Designing a minibinder against a BolA family protein

A lone phenylalanine sat amid the lysines and arginines of our site, on a helix beside an exposed strand. The target was a BolA family transcriptional regulator from Rhodobacterales.

Target sequence: MQVRLIIQNKLEKVFKPHTLNVIDESYKHVGHIGYRPEGETHFRVEMKSTAFKGLNRLEMQRQVFKVLKNEMNNQIHALSLHLSE

Starting minibinder: GMKEILIEAVSALGWKFVAVDEEEENGDVDVGLDFRSIARPDLYLNVFFRRKKDGSDPLLSLFLIDQTNPNTIAAKRIPFGTLPELIEAVAKQ

A model of the two together, with the target as the first chain:
Amino acid sequence: MQVRLIIQNKLEKVFKPHTLNVIDESYKHVGHIGYRPEGETHFRVEMKSTAFKGLNRLEMQRQVFKVLKNEMNNQIHALSLHLSE
Amino acid sequence: GMKEILIEAVSALGWKFVAVDEEEENGDVDVGLDFRSIARPDLYLNVFFRRKKDGSDPLLSLFLIDQTNPNTIAAKRIPFGTLPELIEAVAKQ
Repeated sequence: MQVRLIIQNKLEKVFKPHTLNVIDESYKHVGHIGYRPEGETHFRVEMKSTAFKGLNRLEMQRQVFKVLKNEMNNQIHALSLHLSE
Repeated sequence: GMKEILIEAVSALGWKFVAVDEEEENGDVDVGLDFRSIARPDLYLNVFFRRKKDGSDPLLSLFLIDQTNPNTIAAKRIPFGTLPELIEAVAKQ
């Protein structure tokens, strides 16, 4: 299964977001450390979820990182987050 | 250990250590360290690594969180030996 879809499925299951966009941005990083020609090394996540209500940005980041720990440890080289309620 | 080395190294770069979180994961230990920028109190740095049972060198994930900015700069995975250069590069963003 593609890494992008794994990320999307995990985030949907945990946060039940009303807006979720998982973008493979690897094409912007050709020649950078961690780049692979097949892509799936650099991702951007834009997500709006009521699960973030009352959380500051450090807390939001921690919640997302907990869900994606294995992918961050293995396939993902860089992850950009835009999180809000 | 590596936790103490990281706290000392990151602190020397102008960050105040705030918290540590350790959690066992199938014989491995997940270690998260939170730091707050002394120069910019709205900036936090989270340093994460998984200390594996087999003793292999961990890769570091760094997150820069700006409480005033909805965009968070993503983690970069690095060998431990390149930490000072990477923290400086992340801090310049």

Every structure and every effect on binding here came from computation, not experiment. Each variant was compared with the reference, the best design up to that point.

Variant 1. Applied to the starting binder, Gly32Ile and Asn71Asp were predicted to benefit binding. Where glycine had made no steady contact, Ile32 on the second strand packed against the target's Arg62 and Phe65. In the binder's loop, Asp71 turned a hydrogen bond with target Arg44 into a salt bridge and hydrogen-bonded to target His82. Either swap could have helped, and both were carried forward.

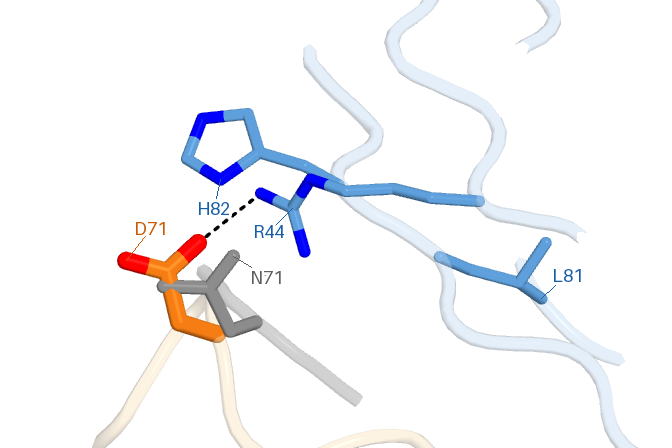
Asn71Asp near target Arg44, Leu81 and His82, with the old side chain gray, the new one orange and target residues blue. Each close-up shows one of several predicted models, with close polar atoms joined by dashes; the description keeps to bonds found in a majority of the models.

Variant 2. With Tyr44Leu and Ser61Asp, engagement was predicted to be severely impaired. Tyr44, on the third strand, had rested against target Leu58, while Ser61, on the fourth, had grazed target Met72. No reliable pose emerged, though a charge beside methionine may have been costly.

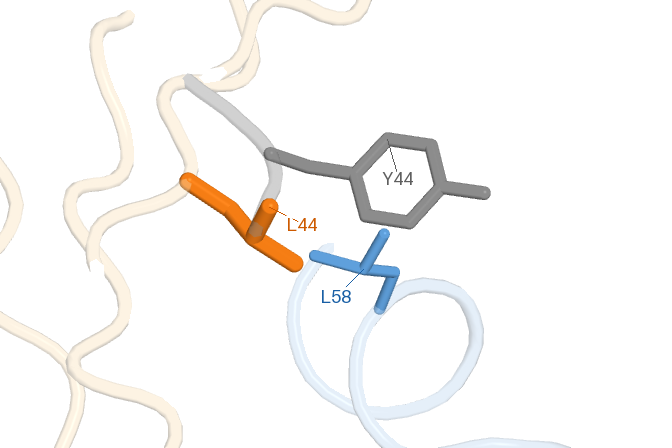
Tyr44Leu beside target Leu58.

Variant 3. By the model's reckoning, the Glu23Ser and Asp30Glu variant was a weaker binder than the reference. Both original acids, on the first two strands, had formed salt bridges with target Lys69. One swap removed a charge and the other lengthened its reach, but the complex was too uncertain to assign blame.

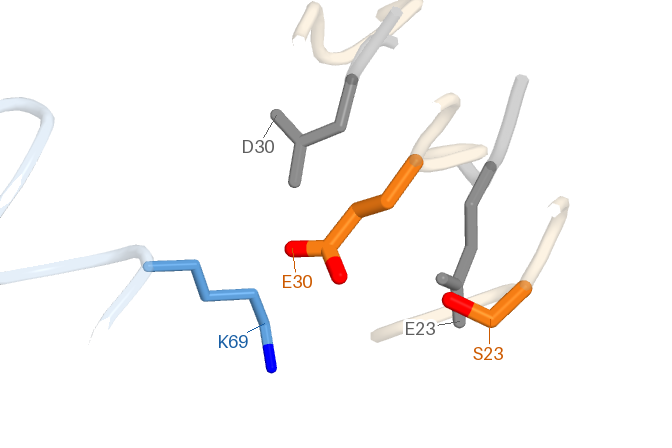
Asp30Glu and Glu23Ser around target Lys69.

Variant 4. The binder bearing Glu23Asn and Pro70Leu underperformed the reference in the prediction. Again the acid facing target Lys69 was gone, as was a loop proline that had packed on target Arg57 and His82. Lost charge or a looser loop might have been responsible, but the model settled on no clear pose.

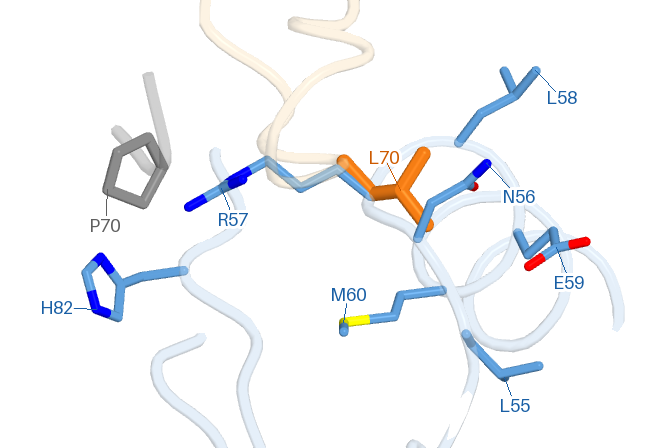
Pro70Leu, overlaid on the earlier pose, near target Arg57, Leu58 and His82.

Variant 5. Leu60Lys and Thr72Val were predicted to benefit binding greatly. Neither old residue had held a steady contact. Now Lys60, on the fourth strand, lay against target Asn73, while Val72 in the loop packed on target Ser80 and His82 and bonded through its backbone to target Arg57. The pose shifted, giving binder Glu23 a salt bridge with target Lys66 but costing Ile32 its packing. The gain may have reflected this wider rearrangement, and the variant became the reference.

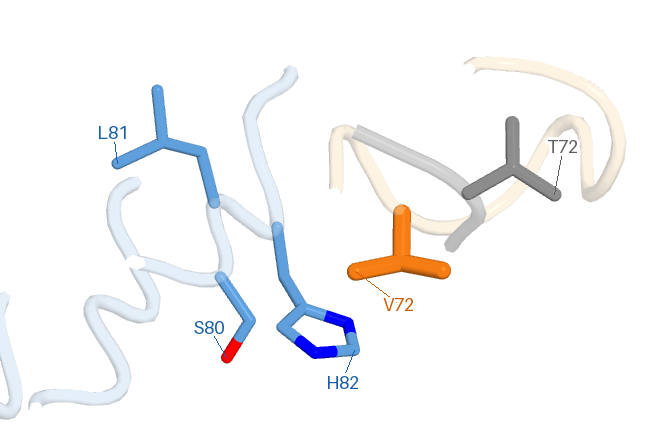
Thr72Val beside target Ser80, Leu81 and His82.

Variant 6. When the binder took on Tyr44Leu and Gln67Tyr, its predicted engagement was preserved. Leu44 scarcely reached target Leu58, but Tyr67 in the loop spread across target Arg57, Leu58 and Gln61, where glutamine had engaged only Arg57. Gain and loss may have cancelled, and the reference stayed. Tolerance of Leu44 here cast suspicion on Ser61Asp earlier, although the background differed.

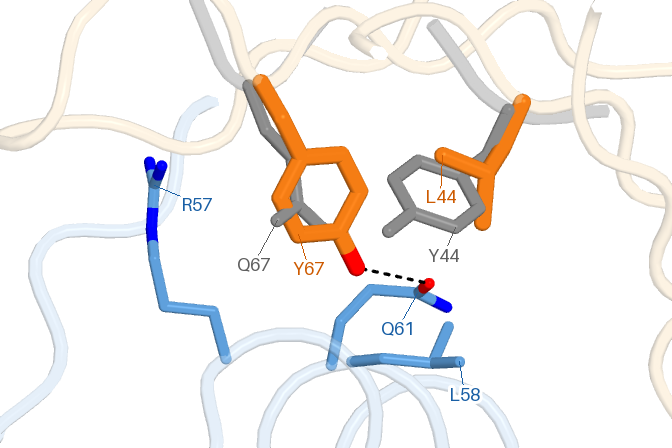
Gln67Tyr and Tyr44Leu near target Arg57, Leu58 and Gln61.

Variant 7. The model judged the Asp34Trp and Phe48Ser variant about as good a binder as the reference. Trp34, on the second strand, traded a salt bridge with target Arg62 for packing across Gln61, Arg62 and Phe65. Ser48, on the third, gave up the ring's packing on target Lys69 and Asn73. Bulk added in one place perhaps offset bulk removed in another.

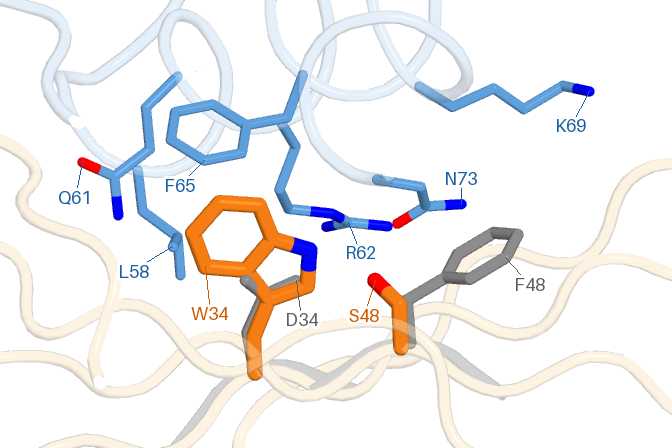
Asp34Trp and Phe48Ser with target Gln61, Arg62, Phe65, Lys69 and Asn73.

Variant 8. Carrying Asp34Glu and Ile73Pro, the binder fell short of the reference in the modelling. Glu34 still bridged to target Arg62 but no longer packed on it. Pro73, on the fifth strand, kept a backbone bond to target Leu81 but lost isoleucine's packing on Gln61 and Leu81. Proline also lacks an amide hydrogen, which generally suits strand pairing poorly.

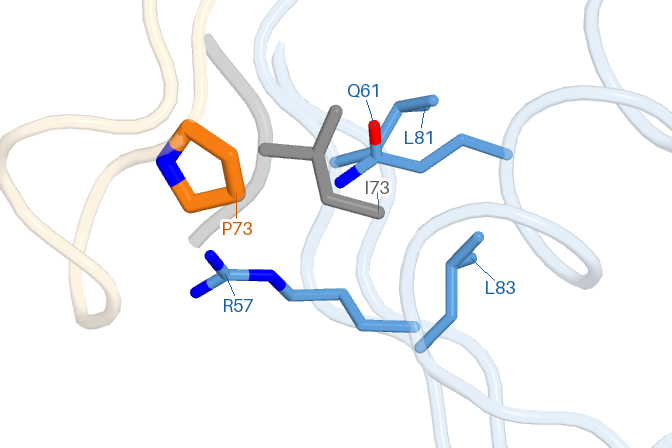
Ile73Pro near target Arg57, Gln61, Leu81 and Leu83.

Variant 9. Glu25Arg and Tyr44Ile were predicted to be detrimental to binding. Ile44 still packed on target Leu58, but Arg25, on the first strand, lost the salt bridge to target Lys69 and only brushed it. Placing a positive charge near lysine seemed the likelier problem.

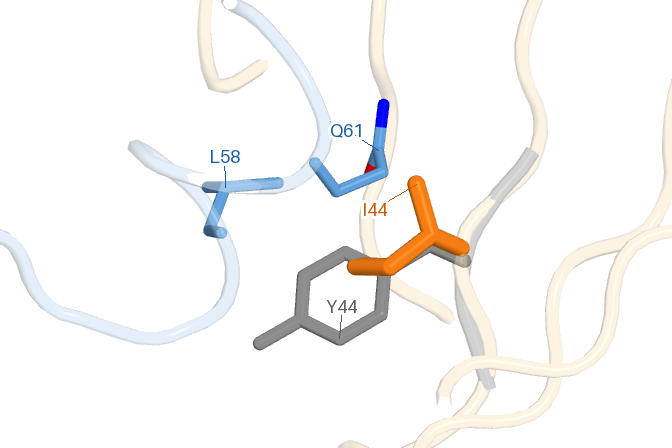
Tyr44Ile beside target Leu58 and Gln61.

Variant 10. With Glu23Tyr and Asp71His, engagement was expected to hold steady. Tyr23 gave up salt bridges to target Lys66 and Lys69 but still packed on Lys66. His71 lost the backbone bond to target His82 and made only glancing contacts. Apparently neither acid was indispensable in this pose.

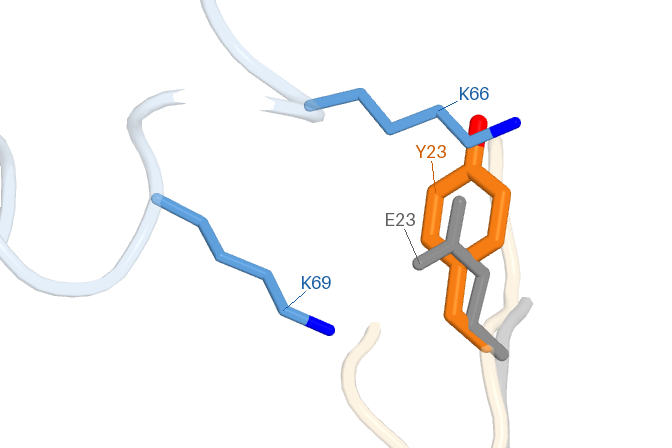
Glu23Tyr facing target Lys66 and Lys69.

Variant 11. By the model's reckoning, Ile65Met and Ala75Ser made a weaker binder. Met65, on the fourth strand, packed on target Gln61 and Phe65 as isoleucine had. Ser75, on the fifth, kept the backbone pairing with target Leu79 and added a hydrogen bond, yet lost alanine's contact with Phe65. A hydroxyl may have suited that nonpolar spot poorly.

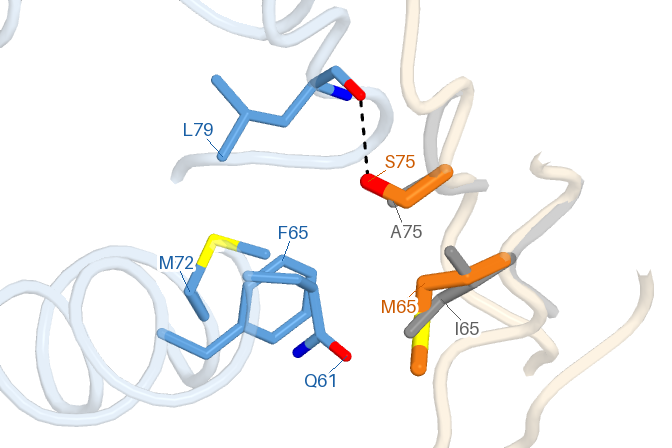
Ala75Ser and Ile65Met among target Gln61, Phe65, Met72 and Leu79.

Variant 12. The binder bearing Asp21Ala and Ala75Glu performed far below the reference in the prediction. Asp21, on the first strand, had bridged target Arg62 and Lys66, while Ala75 had nestled against target Phe65. No dependable pose remained. Removing those bridges or crowding an acid against the ring could each have done the damage.

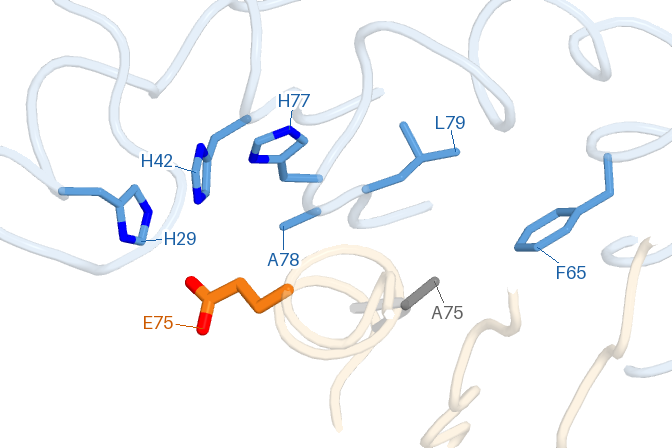
Ala75Glu, overlaid on the earlier pose, near target Phe65, His77, Ala78 and Leu79.

Variant 13. Ile32Leu and Arg77Glu were predicted to be neutral for binding. Leu32 packed on target Phe65 and Lys69, where isoleucine had merely skimmed Lys66. On the fifth strand, Glu77 lost arginine's hydrogen bonds to the target backbone at Met72, Asn74 and Ile76. However, it kept its pairing with target His77 and added a hydrogen bond there, which perhaps compensated.

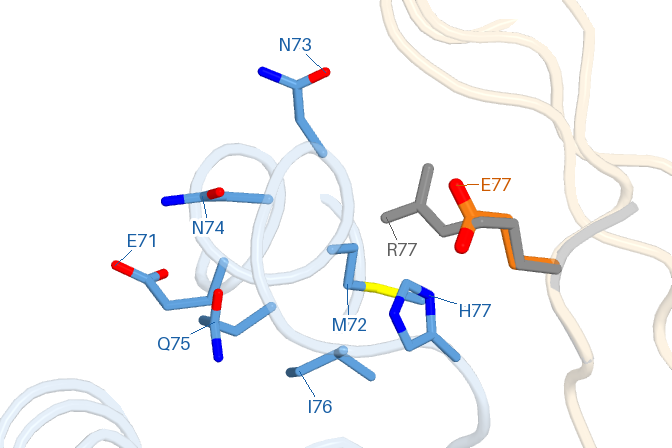
Arg77Glu beside target Met72, Asn74, Ile76 and His77.

Variant 14. When the binder took on Glu23Phe and Asn46Asp, modelled engagement was essentially unchanged. Phe23 lay against target Lys66 and Lys69, suggesting that a ring along their hydrocarbon stems could stand in for salt bridges. Asp46, on the third strand, stayed against target Phe65 and gained a hydrogen bond to Gln61.

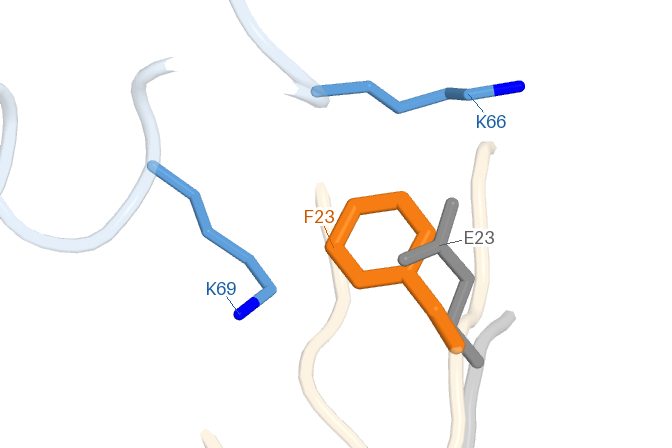
Glu23Phe facing target Lys66 and Lys69.

Variant 15. The model rated the Phe48Gln and Arg77Ile variant a weaker binder than the reference. Gln48 exchanged packing on target Lys69 and Asn73 for a hydrogen bond to Asn73. Ile77 held no steady contact, losing even the backbone pairing with target His77. That end of the strand seemed to have lost its anchor.

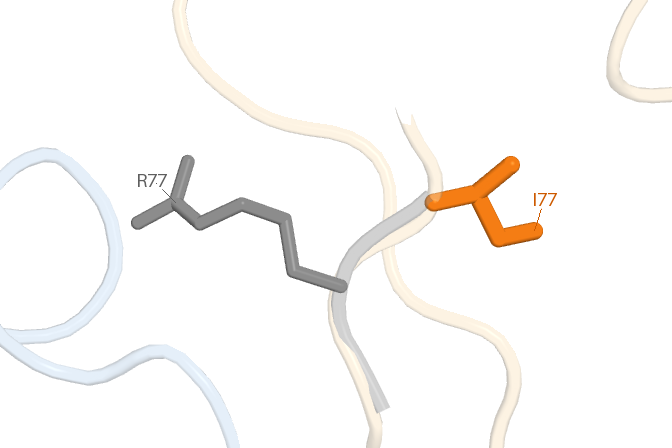
Arg77Ile, with the old binder overlaid on the new pose and no target residue close enough to draw.

Variant 16. With Ala19Gln and Arg77Leu, the binder trailed the reference badly in the modelling. Gln19, on the first strand, packed on target Arg62 as alanine had, but binder Asp21 lost its bridge to that arginine. Leu77, like isoleucine, made no lasting contact, again suggesting that this position needed a polar side chain.

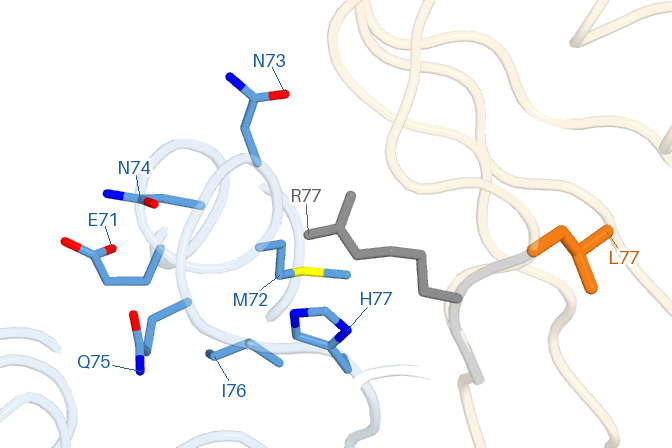
Arg77Leu with target Met72, Asn74, Ile76 and His77.

Variant 17. Asp30Leu and Lys60Arg were predicted to leave binding about the same. Leu30 replaced a salt bridge to target Lys69 with packing, and Arg60 lay against target Asn73 as lysine had. Binder Glu23 and Glu25 also lost their salt bridges, so packing on the lysines again appeared a workable substitute.

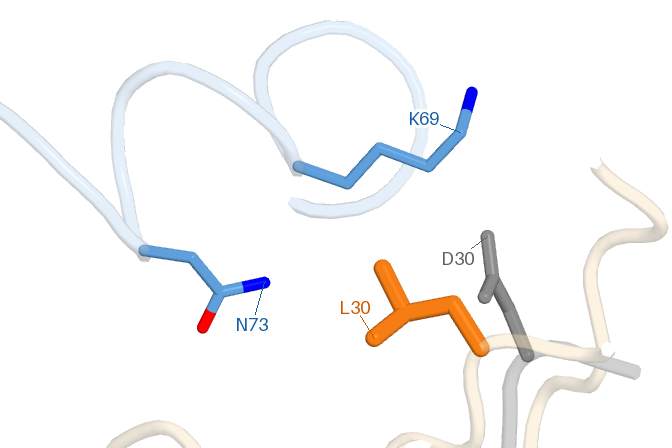
Asp30Leu near target Lys69 and Asn73.

The best design overall was variant 5, carrying Gly32Ile, Leu60Lys, Asn71Asp and Thr72Val. It was predicted to bind far better than the start, with a confidently modelled interface.

Final sequence: GMKEILIEAVSALGWKFVAVDEEEENGDVDVILDFRSIARPDLYLNVFFRRKKDGSDPLKSLFLIDQTNPDVIAAKRIPFGTLPELIEAVAKQ

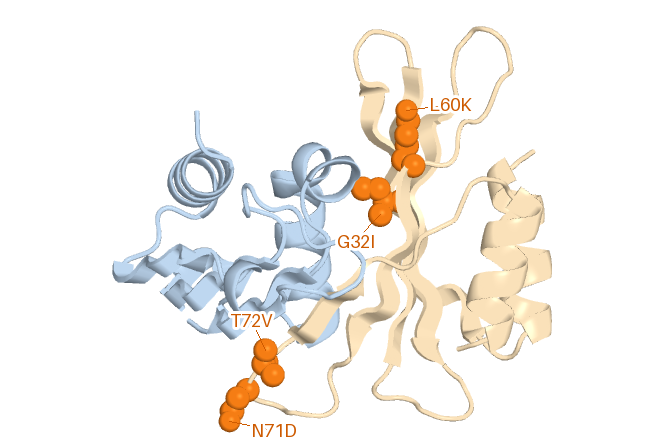
The final complex, with the target pale blue, the binder pale orange and side chains that differ from the start as orange spheres.

So what did this target want? The predictions favored a binder strand paired through positions 73, 75 and 77 with the target's Leu81, Leu79 and His77. They favored isoleucine at 73, a small nonpolar residue at 75 and a long polar one at 77, preceded by a loop with Val72 against target Ser80 and His82. Binder Phe63 and Ile65 covered target Phe65, while Lys60 or Arg60 met target Asn73. Binder acids at 21, 23, 25, 30 and 34 faced the target's Arg62, Lys66 and Lys69, though large nonpolar or aromatic residues were tolerated at 23, 30 and 34.

Because swaps came in pairs, the warnings remained inferences. The predictions argued against proline at binder position 73, polar residues at 75, aliphatic ones at 77, an acid at 61, a positive charge at 25, small neutral residues at 23 and removal of the acid at 21.